Client: What is the target, and where is its site?

Consultant: It is an allene oxide cyclase barrel-like domain-containing protein from Actinomycetes, possibly just one domain of it. The site spans strands and neighbouring loops, mixing charged side chains with prolines and other hydrophobic residues.

Client: The target sequence is: MAEDKVMKFVAKPINREVFKNGSSETNIGDRSLFTHALFRDGEEVGFDGGACTVVRIEDDGRYYILCNVSMMLPEGTIAFQTFVEEVFPPPPFYAAITGGTGEYRGISGEMHIDPASPDTHYYTLYLD

The starting binder, a nanobody, is: EVQLVESGGGLVQAGGSLRLSCVASGIDIYGSIMAWYRQPPGNERDWVATINARNTRYADSVKGRFTVSRDNAKNTLYLQMNSLEPEDTATYYCWDREGFIWGQGTLVTVSS

Consultant: Numbering runs sequentially along each chain, not by an antibody scheme. All structures and changes in binding here are computed predictions, unconfirmed by measurement. Every edit is to the binder, and each mutant is made from the running best and compared with it.

Client: What does Trp95Leu in CDR3 do?

Consultant: The modelled interface deteriorates. Trp95 rests against target Pro118, whereas the mutant has no reliable placement. Leucine probably cannot replace the broad aromatic face that suits a proline ring.

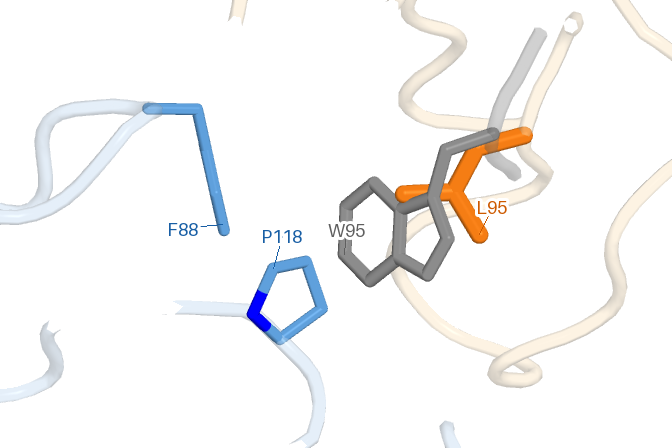
Trp95Leu near target Phe88 and Pro118, with the old side chain gray, the new one orange and target residues blue. Only one of the repeated predictions is pictured each time, with dashes for its possible hydrogen bonds; the text counts only contacts that most of the models share.

Client: And Asn52Met in CDR2 with Glu98Asn in CDR3?

Consultant: The modelled interface improves greatly, making this the running best. Asn52 has no stable partner, but Met52 reaches target Tyr63 and Val87, while position 98 stays against target Val18. Added hydrophobic contact and one less charge on a largely acidic site may both help, though their shares are unknown.

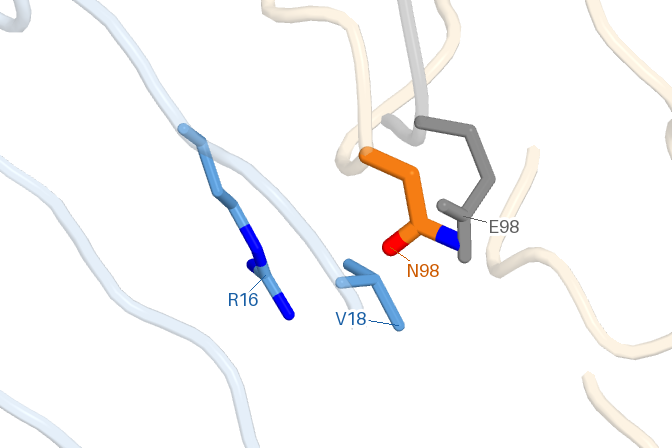
Glu98Asn beside target Arg16 and Val18.

Client: What about Tyr30Ala in CDR1 with Asn98Leu?

Consultant: This pair makes the modelled interface deteriorate sharply. Tyr30 lies against target Ser24 and Glu25 and hydrogen-bonds to the latter's backbone; alanine keeps none of that. Leu98 still meets target Val18. Losing the tyrosine is a plausible cause, but is not isolated.

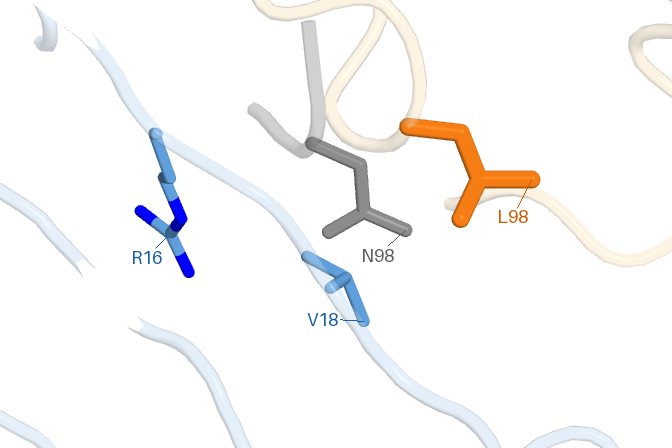
Asn98Leu beside target Arg16 and Val18.

Client: How does Tyr30His fare with Thr50Met in CDR2?

Consultant: The modelled interface deteriorates severely, with no dependable arrangement of the complex. Thr50 normally touches target Phe88 and hydrogen-bonds to its backbone. Methionine lacks the hydroxyl, and histidine is shorter than tyrosine, so either edit could be responsible.

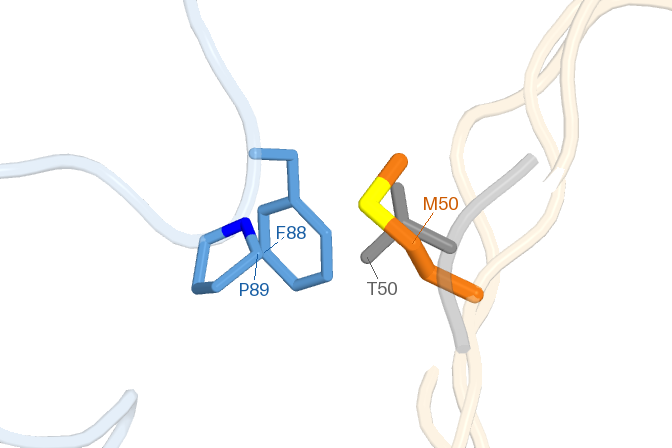
Thr50Met near target Phe88 and Pro89.

Client: Suppose Ile33Met and Ala35Val in CDR1 accompany Met52Asp?

Consultant: The modelled interface deteriorates. Positions 33 and 35 still meet target Phe88, but 33 loses target Glu86. Asp52 only grazes target Tyr63 and gives up Val87. A carboxylate seems ill suited to that hydrophobic patch, although the other edits may contribute.

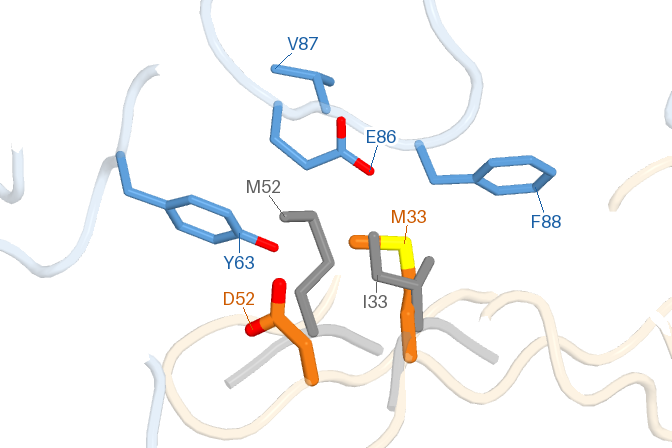
Ile33Met and Met52Asp among target Tyr63, Glu86, Val87 and Phe88.

Client: What of Ile33Asn alone?

Consultant: It causes the modelled interface to deteriorate. Isoleucine sits against target Glu86 and Phe88; asparagine loses Phe88 and merely brushes Tyr63 and Glu86. A polar amide is probably poor cover for the aromatic ring.

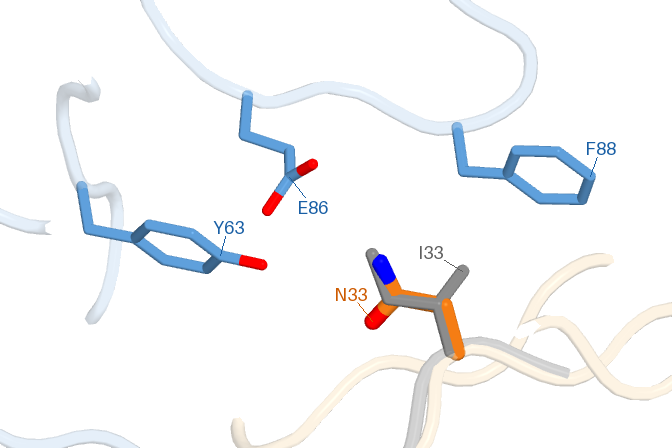
Ile33Asn near target Tyr63, Glu86 and Phe88.

Client: And Gly31Tyr in CDR1?

Consultant: The modelled interface deteriorates markedly. Glycine hardly meets target Glu25, while tyrosine contacts target Lys20, Ser23 and Ser24 and hydrogen-bonds to the Ser23 backbone. However, binder Ile33 loses target Glu86, suggesting that the added bulk displaces the loop.

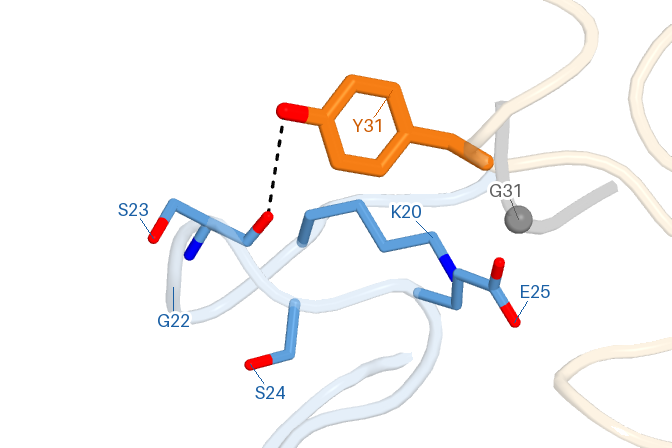
Gly31Tyr beside target Lys20, Gly22, Ser23, Ser24 and Glu25.

Client: What happens with Arg57Tyr in CDR2?

Consultant: The modelled interface deteriorates. Arg57 hydrogen-bonds to the backbone of target Phe88 and Pro89, and tyrosine finds no lasting partner. Arginine's reach and multiple donors seem suited to those carbonyls.

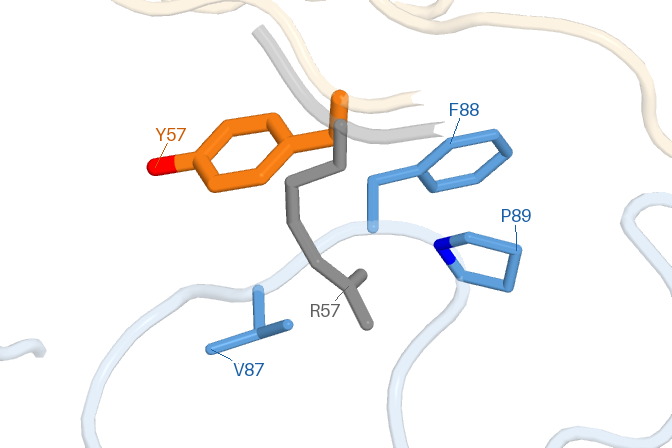
Arg57Tyr near target Val87, Phe88 and Pro89.

Client: How about Gly31Ile?

Consultant: Here the modelled interface deteriorates greatly. Isoleucine only skims target Lys20, Ser23 and Glu25, while binder Tyr30, Ile33 and Ala35 each lose a contact. Despite gains elsewhere, the loop appears to accommodate this side chain poorly.

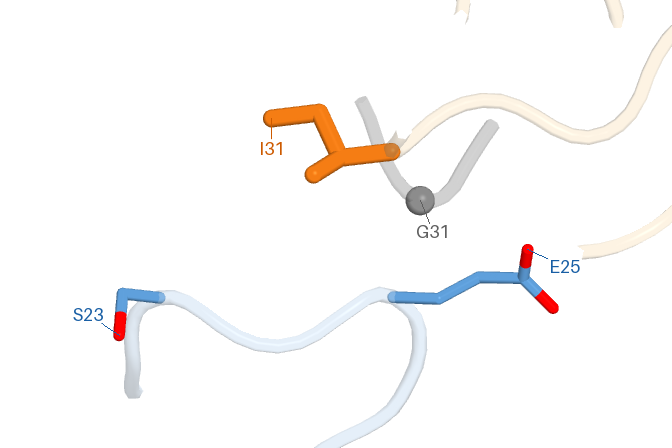
Gly31Ile beside target Ser23 and Glu25.

Client: What does Thr50Phe do?

Consultant: The modelled interface deteriorates steeply. Phenylalanine touches target Phe88 and Pro89 but forfeits threonine's backbone hydrogen bond. Binder Ala35 and Tyr37 also lose target Phe88, so the ring may crowd a space suited to a small hydroxyl-bearing residue.

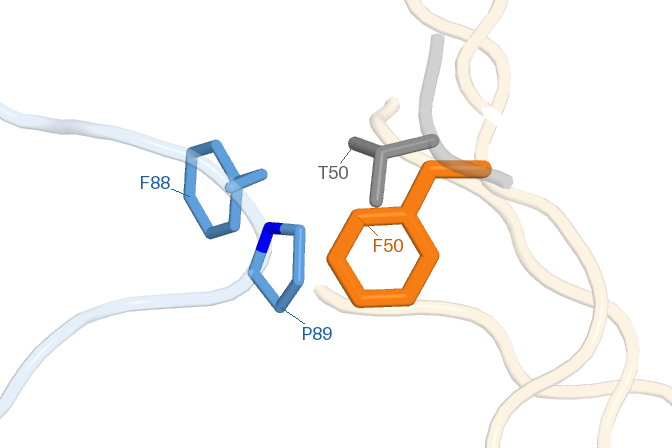
Thr50Phe beside target Phe88 and Pro89.

Client: And Tyr30Val, Thr50His and Asn98Ala together?

Consultant: The modelled interface deteriorates heavily. The original residues engage target Ser24, Glu25, Phe88 and Val18, but the mutant's position is too uncertain to read new contacts or blame one edit.

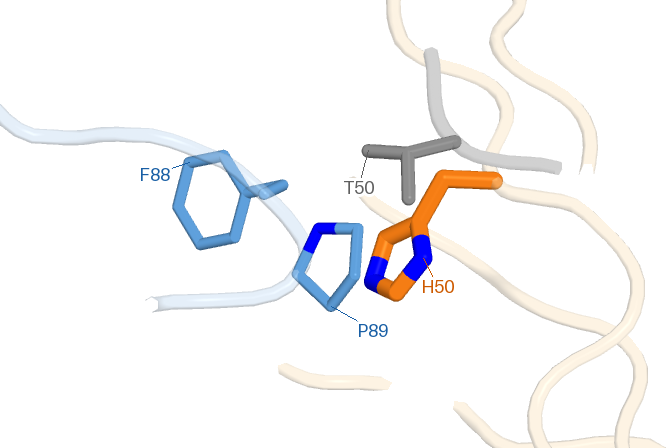
Thr50His near target Phe88 and Pro89.

Client: What about Ile33Val?

Consultant: With valine, the modelled interface deteriorates. It keeps target Phe88 but loses Glu86. Given the asparagine result, this position seems to need isoleucine's reach as well as its hydrophobicity.

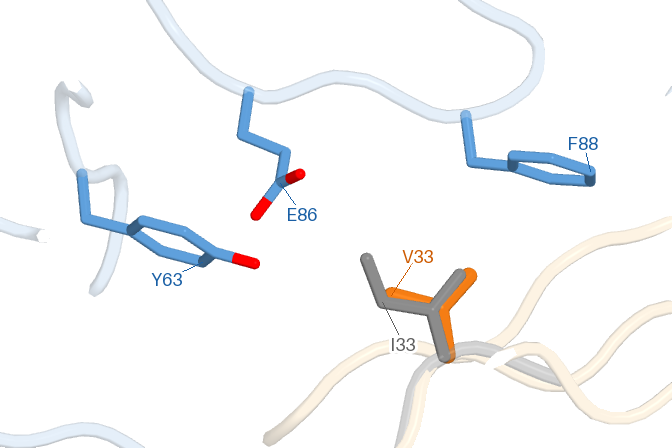
Ile33Val near target Tyr63, Glu86 and Phe88.

Client: How does Phe100Leu in CDR3 fare?

Consultant: The modelled interface improves, and this mutant becomes the running best. Both side chains contact target Pro13, Asn15 and Arg16, so those contacts do not explain the gain. Binder Tyr30 adds a hydrogen bond to the target Ser23 backbone, perhaps through a subtle repositioning.

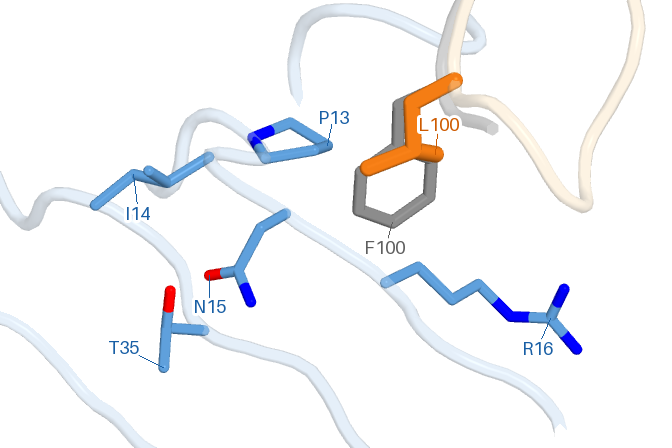
Phe100Leu among target Pro13, Ile14, Asn15, Arg16 and Thr35.

Client: What does Arg57Tyr do on this background?

Consultant: Again the modelled interface deteriorates. Tyrosine gives up arginine's contact with target Val87 and its backbone bonds to Phe88 and Pro89. New polar contacts elsewhere apparently fail to compensate.

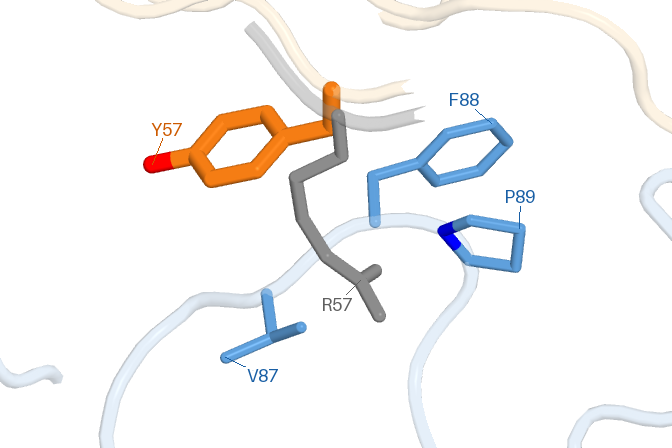
Arg57Tyr near target Val87, Phe88 and Pro89.

Client: And Gly31Leu?

Consultant: The modelled interface deteriorates. Where glycine only grazes target Lys20, leucine lies against it and forms a hydrogen bond through its own backbone. But binder Tyr30 loses target Ser24 and both backbone bonds. As with tyrosine and isoleucine, bulk here seems to cost the neighbours their contacts.

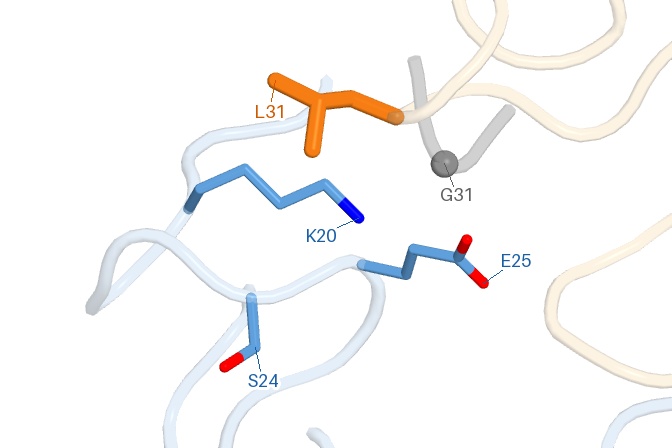
Gly31Leu beside target Lys20, Ser24 and Glu25.

Client: What about Ala53Gly in CDR2, with Arg97Asp and Leu100Phe in CDR3?

Consultant: The modelled interface is essentially unchanged, so the running best stays. Arg97 pairs with target Glu86 but sits near the like-charged target Arg16; Asp97 instead forms a salt bridge with Arg16. Gly53 loosens alanine's contact with target Glu25, and Phe100 adds target Ile14. Since leucine previously outdid phenylalanine, gains and losses may cancel.

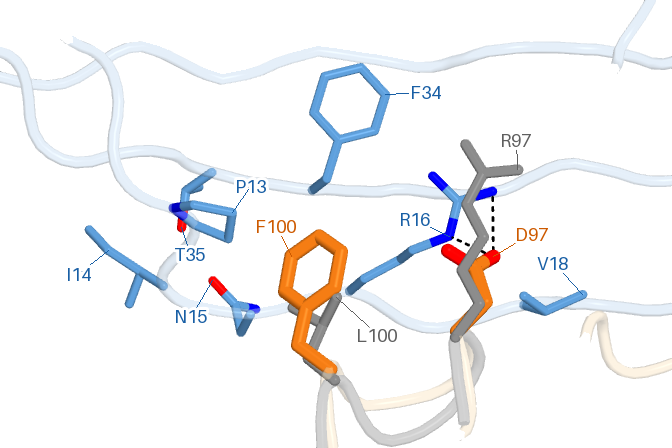
Leu100Phe and Arg97Asp near target Pro13, Ile14, Asn15, Arg16 and Val18.

Client: And Asp28Ser in CDR1, Asn55Arg in CDR2 and Arg97Asp?

Consultant: Together they improve the modelled interface, giving a new running best. Position 28 has no stable partner before or after. Unlike asparagine, Arg55 reaches the target, lying against Arg62 and pairing with Glu85. Asp97 again bridges to target Arg16, while binder Asn98 and Gly99 gain hydrogen bonds to the target's backbone. Better charge matching is a likely reason, but no edit is isolated.

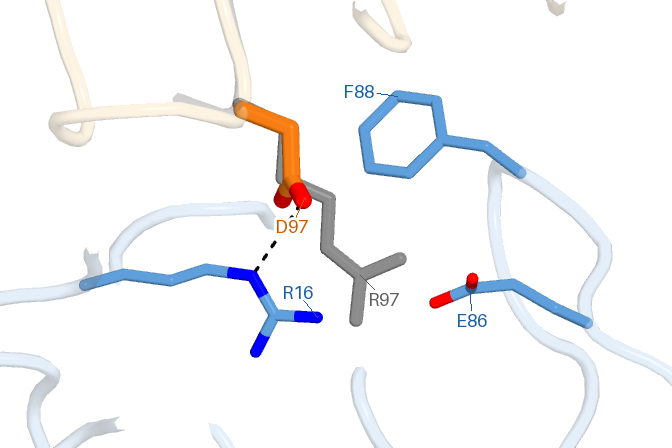
Arg97Asp near target Arg16, Glu86 and Phe88.

Client: What does Ala53His do?

Consultant: The modelled interface holds about level, and the edit is not kept. Alanine here scarcely reaches target Glu25 and Thr26; histidine hydrogen-bonds to both and touches target Gly61 and Tyr63. The cost of burying polar groups might offset those additions.

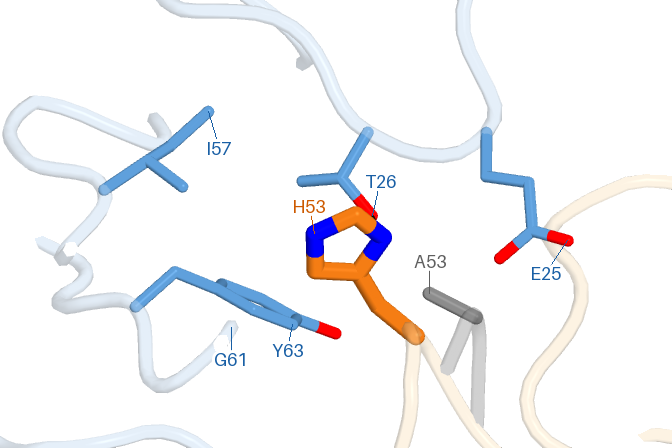
Ala53His among target Glu25, Thr26, Ile57, Gly61 and Tyr63.

Client: Which design is best overall?

Consultant: The one carrying Asp28Ser, Asn52Met, Asn55Arg, Arg97Asp, Glu98Asn and Phe100Leu. Its modelled interface improves greatly over the start and is confidently predicted.

Its sequence is: EVQLVESGGGLVQAGGSLRLSCVASGISIYGSIMAWYRQPPGNERDWVATIMARRTRYADSVKGRFTVSRDNAKNTLYLQMNSLEPEDTATYYCWDDNGLIWGQGTLVTVSS

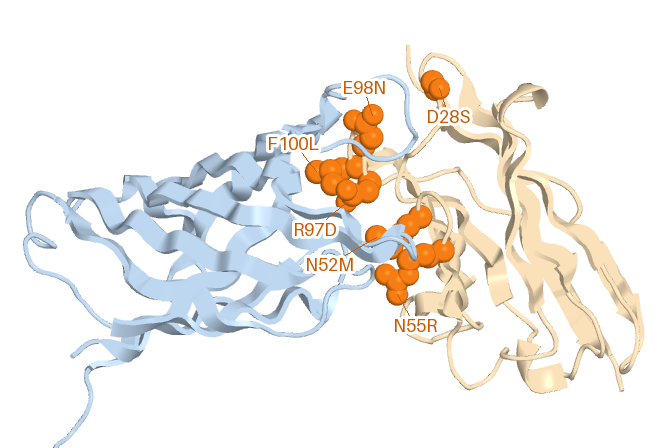
The final complex, with the target pale blue, the binder pale orange and side chains that differ from the start as orange spheres.

Client: So what does this target want from a binder?

Consultant: The predictions favor hydrophobic cover around target Phe88 and Pro118, with isoleucine at binder position 33 and tryptophan at 95, accompanied by Ala35, Tyr37 and Trp102. They favor a small hydroxyl-bearing Thr50 and a long Arg57 donating hydrogen bonds to that target loop's backbone. Binder Gly31 suits the target loop around Ser24, and Leu100 is preferred to phenylalanine beside target Pro13.

Support for other choices comes only from combined edits: binder Tyr30 against target Ser24 and Glu25, hydrophobic Met52 against target Tyr63 and Val87, neutral Asn98 by target Val18, and the opposite charges of Arg55 and Asp97 facing target Glu85 and Arg16.

The predictions argue against bulk at binder positions 31 and 50, shorter or polar residues at 33, and replacing Arg57 with tyrosine or Trp95 with leucine. Above all, avoid adding contacts that cost neighbouring residues theirs.